The target was bacterial cytidylate kinase.

Target sequence: MNKNEKFVITINREVGSGGRTVGRKLAEKLGVKYCDKSVINGLTQRFGLSVEKIEEIKAQKKTWWNEITTYYNTLVNSASLPMEAEVKLDNASLFETEKRILLELAEQTSCVVAGRTGFMVFRDHPNRINVFIQASTAHRIQRIMRRQNVNEQEARNIIAQLDASRETYIKKFEDTSRYDTRNYQLVISMDGLTEDDAVDIILDYINRTSK

Starting minibinder sequence: GEIIKKGDLEVEIINENRVIIRFEGKEYLFVAKKEEKRELLRKMIEFLLKLKSPDDKEALINHMIEVIYEDAD

The predicted pose of the binder on its target:
Amino acid sequence: MNKNEKFVITINREVGSGGRTVGRKLAEKLGVKYCDKSVINGLTQRFGLSVEKIEEIKAQKKTWWNEITTYYNTLVNSASLPMEAEVKLDNASLFETEKRILLELAEQTSCVVAGRTGFMVFRDHPNRINVFIQASTAHRIQRIMRRQNVNEQEARNIIAQLDASRETYIKKFEDTSRYDTRNYQLVISMDGLTEDDAVDIILDYINRTSK
Amino acid sequence: GEIIKKGDLEVEIINENRVIIRFEGKEYLFVAKKEEKRELLRKMIEFLLKLKSPDDKEALINHMIEVIYEDAD
């Protein structure tokens, strides 16, 4: 990887591994942009929401949830709805929008991108590192119980739902699994590690491969 | 507990924080404890109930799963 040129580091992960936190801390340490909200911004531009409306939503200091609400409402408004008409969501349209947002960001700045699609979008990018953050089932359950304030059975259900959903989504677009290690330059198991430890491992990999 | 049935969808409101959606023989648990997540979930359910295509319903449900549990990472 060439640190003197724009680079992309993608963080894909298992739910409950801490991968989003690793990505955010990595971006802080590198002094680069951290992105896990790319779909909302591109859809807002595509569907013609005014800059003032976007800034109003962001200024309410709401989570990216409110940006998703804008995306959802934009899809409803952009659907062919002459009152009672059918509204359509299309996985291909969602993926193409997500891809466009990520590509536009990476053209403007070096970045860390957390999300389920980054490894696919940037597969052929000459200056990218794809990372997968995983953990044991026990680690994931305990973290989800704490972060979602749910019991163990609910945590297991959340894991099963997200694992299936993320795998199914990838397979709609490419003949690969998110668990195929050949998609990544680095796979890190979080068992016995802190998020800071994982950041240090990724930084060391970057340094050794950048010369 | 309120149950909303519409065609091939069933939405069971367990309490203010928990909803189960049943579609095509599968159950999907949604836990939303933050007010912002509850509002988003409510809006997405309203939209889900208006959809007619099974593929669109599946796409929205999978999107809802990703959105609601994003903080679990």

All structures and outcomes described here were computed, and none was confirmed by experiment.

## Variant 1: D56S

Serine replaced D56, a residue in the binder's second helix with no consistent target contact. Predicted affinity increased, and D56S was kept. S56 lay against target L89 and hydrogen-bonded to its backbone, while the binder shifted to bring its first strand against target Y72. The small hydroxyl side chain may have anchored this arrangement.

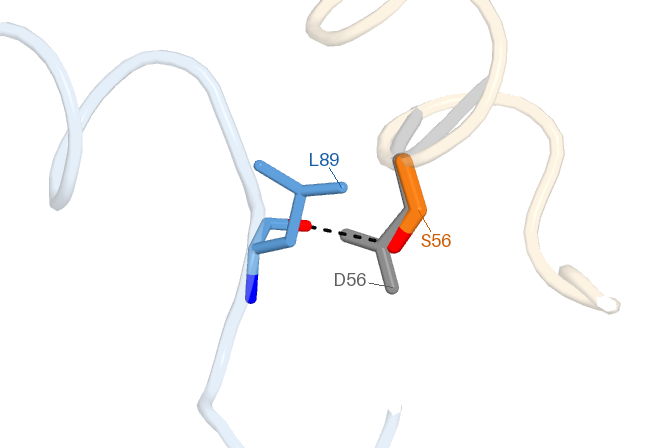
D56S near target L89, with the old binder overlaid on the new pose, the old side chain gray, the new one orange and target residues blue. Each close-up shows one of several predicted models, with close polar atoms joined by dashes; only those that persist from model to model count as bonds in the text.

## Variant 2: E46K/H63L

The binder's E46, in the first helix, touched target Y71, while H63, in the second, touched target L43 and F47 and hydrogen-bonded to T44. E46K/H63L left predicted affinity about the same and was not kept. K46 added a salt bridge to target E67, whereas L63 retained only the L43 contact, so gains and losses may have balanced.

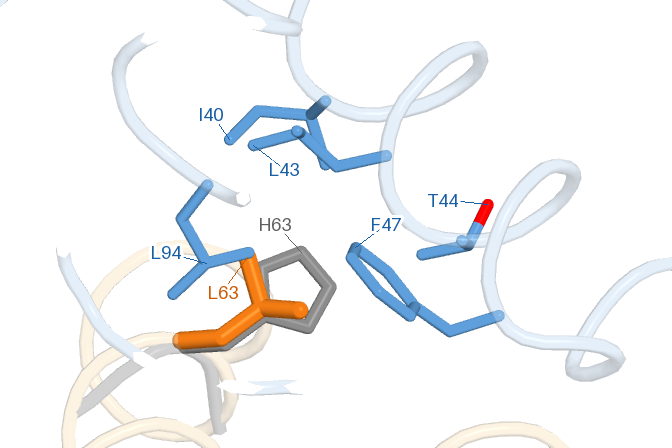
H63L among target I40, L43, T44, F47 and L94.

## Variant 3: E39V

Valine replaced the first helix's E39, which touched target V51 and I57 close to the negatively charged E67. The variant came out level with the best design so far in the prediction and was set aside. V39 touched only I57. Any relief from charge repulsion was perhaps offset by lost packing.

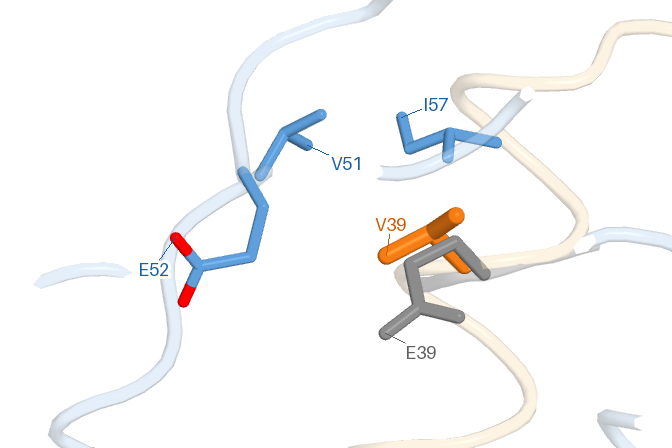
E39V beside target V51, E52 and I57.

## Variant 4: E39P/E66D

This variant put proline at the same E39 and shortened the second helix's E66, which formed salt bridges with target R116 and R166. It underperformed in silico. D66 kept both bridges, but P39 made no lasting contact, and the binder moved, releasing target Y72. Proline may have disturbed the first helix, though neither replacement was tested alone.

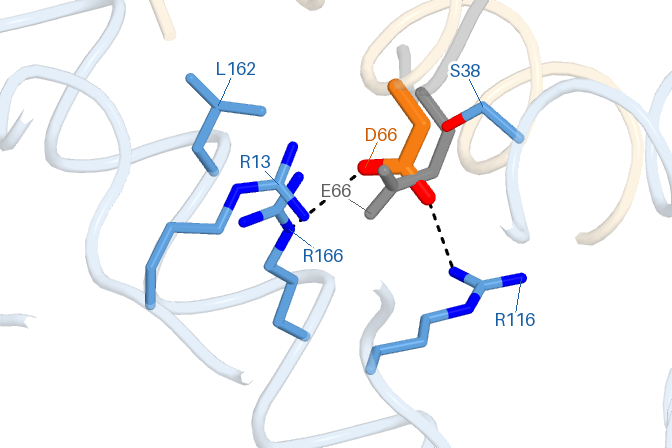
E66D with target R13, S38, R116, L162 and R166.

## Variant 5: R38V

R38, in the binder's first helix, rested against target W64. With valine there, the design was predicted to bind more weakly. V38 had no regular partner, and the binder settled differently, gaining contacts with target W65 while its first strand left Y72. Arginine's long side chain can lie along an aromatic ring, which valine probably could not reach.

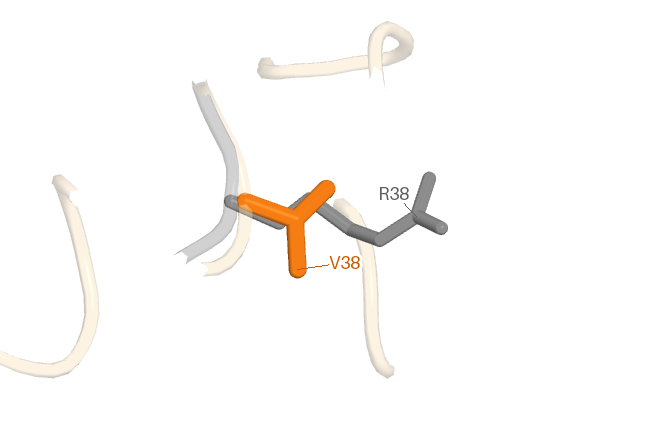
R38V, with the old binder overlaid on the new pose and no target residue near enough to draw.

## Variant 6: S56V

Valine took the place of binder S56, the hydrogen-bond partner of target L89's backbone. Predicted affinity was lower, so serine stayed. V56 touched target L89 and D90, but the bond was gone and the repositioned binder lost its strand contacts with Y72. Like charged aspartate, valine has no side-chain hydrogen-bond donor, which may explain why both ranked below serine.

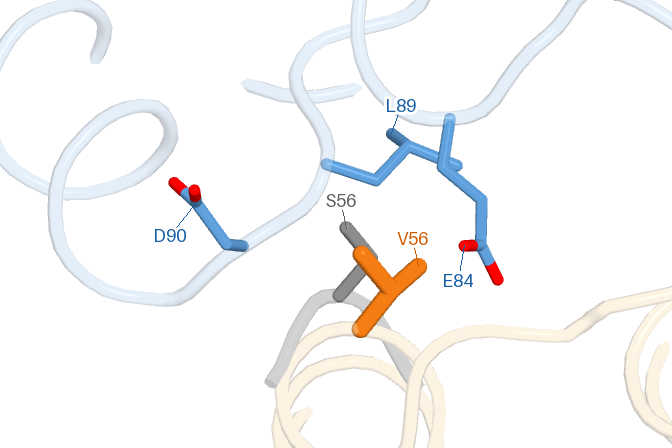
S56V near target E84, L89 and D90.

## Variant 7: K43R/N62F

In the first helix, K43 hydrogen-bonded to the backbone of target S50; in the second, N62 hydrogen-bonded to target S165. K43R/N62F came out ahead in the prediction, and both replacements were carried forward. R43 had no consistent contact in this model, while F62 nestled against target S165, T168 and Y169. Burying an aromatic ring there is a plausible explanation, but the two effects were not separated.

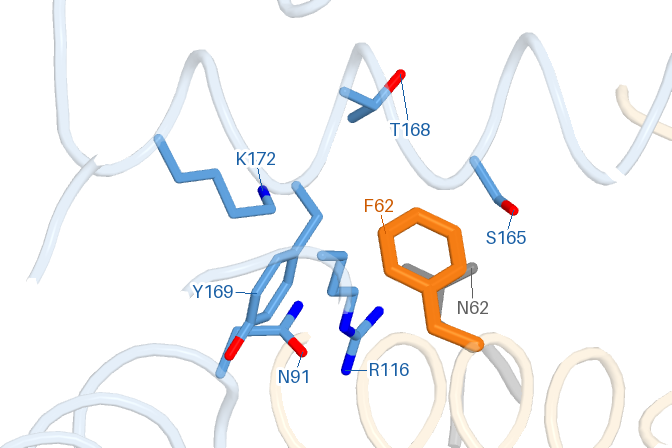
N62F among target residues including S165, T168 and Y169.

## Variant 8: Y69N

Asparagine replaced Y69, which reached from the binder's second helix to target Q148, I158 and L162. Predicted affinity decreased. N69 still touched I158 and made a backbone hydrogen bond to Q148, but it lost L162, and the binder's tail lost some backbone hydrogen bonds. This largely hydrophobic patch seemed to suit a broad ring better than a short amide.

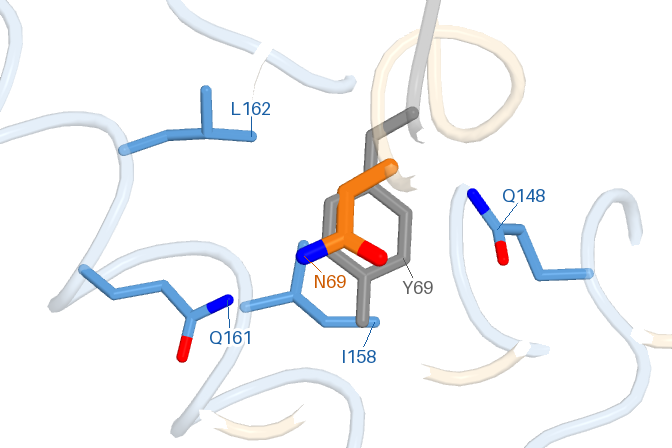
Y69N near target Q148, I158, Q161 and L162, with the old binder overlaid on the new pose.

## Variant 9: F62D/H63N

In the best design so far, F62 lay against target S165, T168 and Y169, while its neighbor H63 had no persistent contact. F62D/H63N came out behind in the prediction. The binder shifted, with D62 hydrogen-bonding to target N91 and N63 bonding to target K37 and touching L75. These contacts probably could not make up for the missing ring, although either replacement may have contributed.

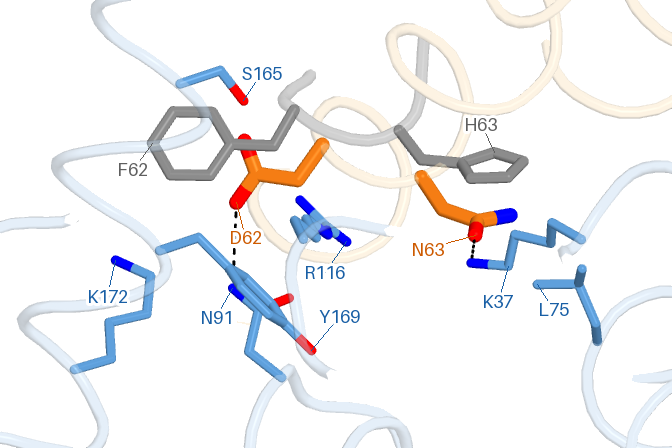
F62D/H63N with target residues including K37, L75, N91, S165 and Y169.

## Variant 10: V19L

V19, on the binder's third strand, had no regular target partner and was enlarged to leucine. Predicted affinity was essentially unchanged, and valine stayed. L19 did reach target W65, but that extra hydrophobic contact apparently added little.

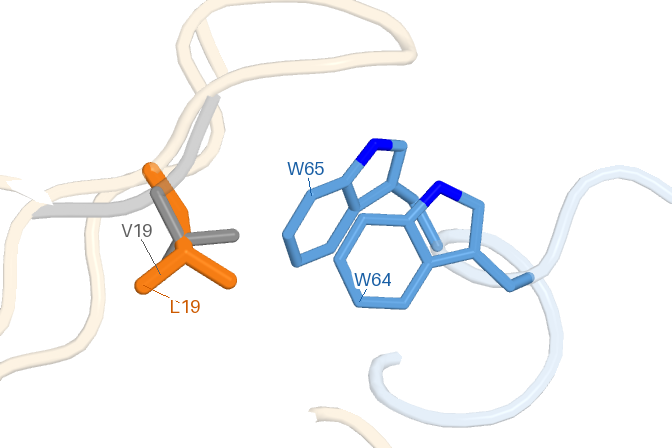
V19L beside target W64 and W65, with the old binder overlaid on the new pose.

## Variant 11: K33N

Asparagine replaced K33, a binder loop residue that touched target N149 and hydrogen-bonded to its backbone. This variant was predicted to bind more tightly and became the best design so far. N33 bonded to the backbone of target Q148 instead, and contacts appeared elsewhere with target I54, W64 and W65. The shorter amide may have let the binder seat more snugly.

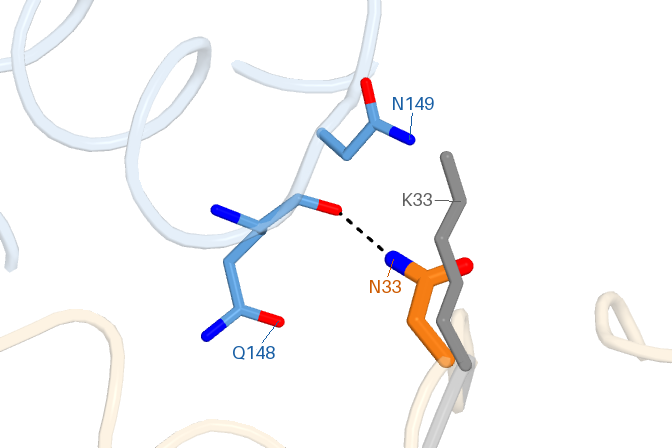
K33N near target Q148 and N149, with the old binder overlaid on the new pose.

## Variant 12: L60G/I65M

Along the binder's second helix, L60 touched target F47 and I65 touched target L162. Predicted affinity was lower with L60G/I65M. M65 kept L162 and added target Q161, but G60 lost F47. Glycine removes a hydrophobic side chain and tends to loosen helices, making it the likelier cause, though the pair leaves this unresolved.

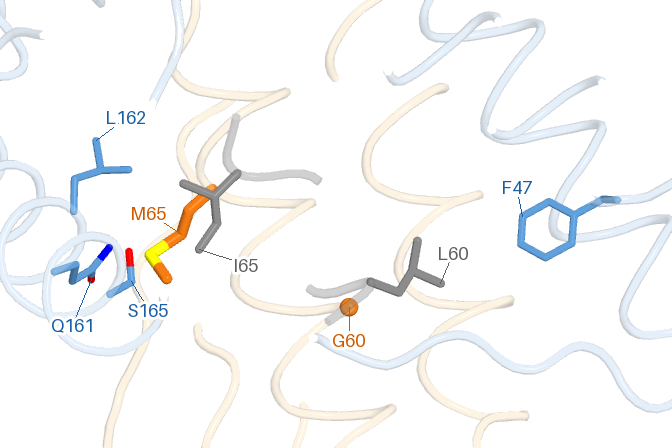
L60G/I65M with target F47, Q161, L162 and S165.

## Variant 13: A59Q

The second helix's A59, tucked against target D90 and N91, became glutamine. The variant underperformed the best design so far in silico. Q59 touched target L94 instead, and the nearby binder residues D55 and E58 lost contacts with N91. The larger side chain probably crowded a spot where the helix approached the target closely.

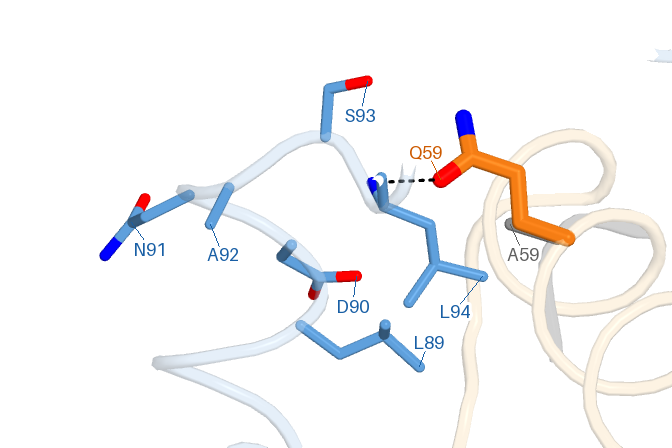
A59Q alongside the target stretch from L89 to L94.

## Variant 14: H63L

H63L was tried alone, with the binder's histidine now touching target I40, L43 and F47 and hydrogen-bonding to T44. The prediction showed no real change in affinity, so H63 remained. L63 met target L43 and L94. In these hydrophobic surroundings, leucine's packing may have compensated for the lost hydrogen bond.

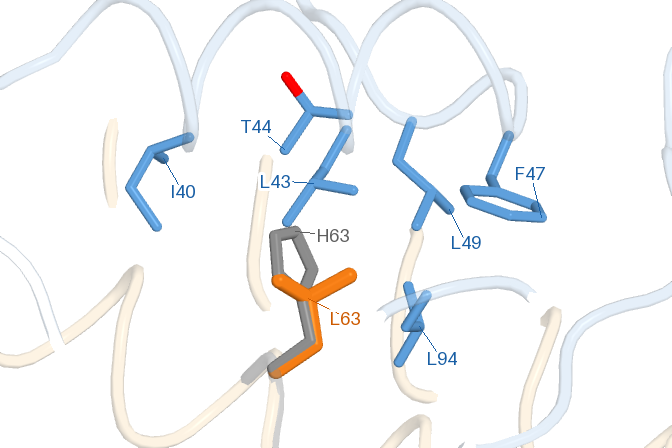
H63L among target I40, L43, T44, F47, L49 and L94.

## Variant 15: F47L

Leucine replaced F47 in the binder's first helix, where the ring touched the target's own F47 and L89. The variant performed about equally in silico and was not adopted. L47 kept target F47 but lost L89, suggesting that a smaller hydrophobic side chain was enough.

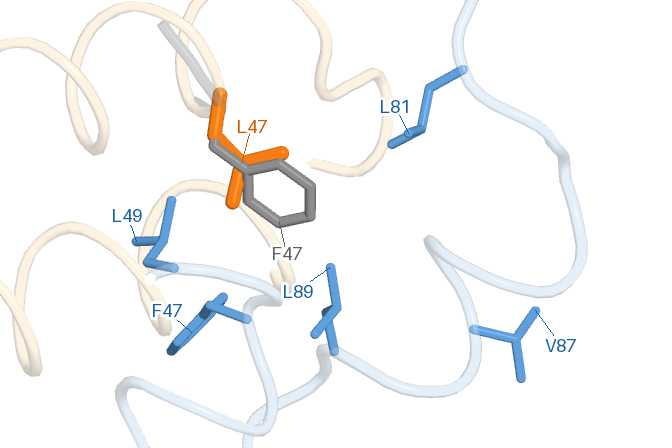
Binder F47L near target F47, L49, L81, V87 and L89.

## Variant 16: D73M

Methionine replaced the binder's C-terminal D73, which hydrogen-bonded along target G16 to T21 and formed a salt bridge with R143. Predicted affinity decreased. M73 made backbone hydrogen bonds with target G18 to R20 and touched R13, V15, L162 and R166, but the bridge and the T21 bonds disappeared. Such glycine-rich loops commonly cradle phosphate, so this one probably favored a negatively charged side chain.

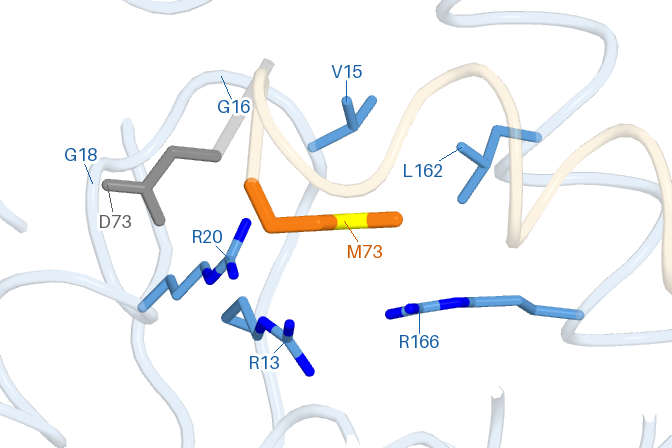
D73M with target R13, V15, G16, G18, R20, L162 and R166.

## What the predictions favor

The best design overall was variant 11, carrying K33N/K43R/D56S/N62F. Its predicted affinity was far higher than the starting design's, and its interface was modelled with confidence.

Final sequence: GEIIKKGDLEVEIINENRVIIRFEGKEYLFVANKEEKRELLRRMIEFLLKLKSPDSKEALIFHMIEVIYEDAD

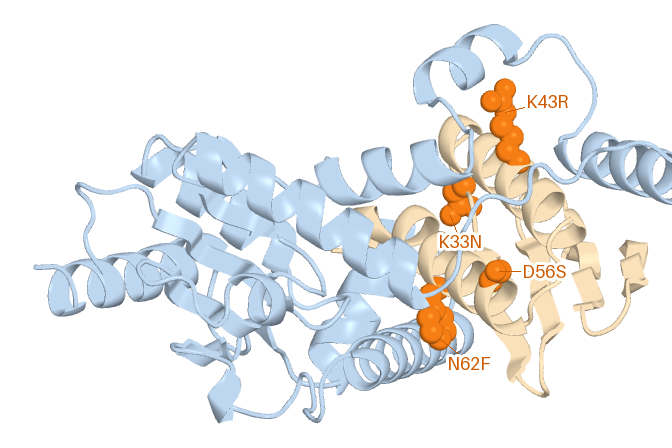
The final complex, with the target pale blue, the binder pale orange and side chains that differ from the start as orange spheres.

Against this target, the predictions favor a second helix with aromatic rings at 62, against target Y169, and at 69, against target I158 and L162. Near target L89 to N91, they prefer small binder residues: a hydrogen-bonding serine at 56 and alanine at 59. They also favor an acidic residue at 73 for the target's glycine-rich loop, a short amide at 33 for target Q148, and a long side chain such as arginine at 38 for target W64. The case for position 62 rests on paired replacements.

Binder positions 19, 39, 47 and 63 tolerated the valine or leucine tried there without a predicted gain. The changes to avoid are shrinking the aromatic anchors, crowding position 59, and removing the hydroxyl at 56 or the side-chain charge at 73. Less certainly, the predictions also disfavor proline or glycine in the binder's helices.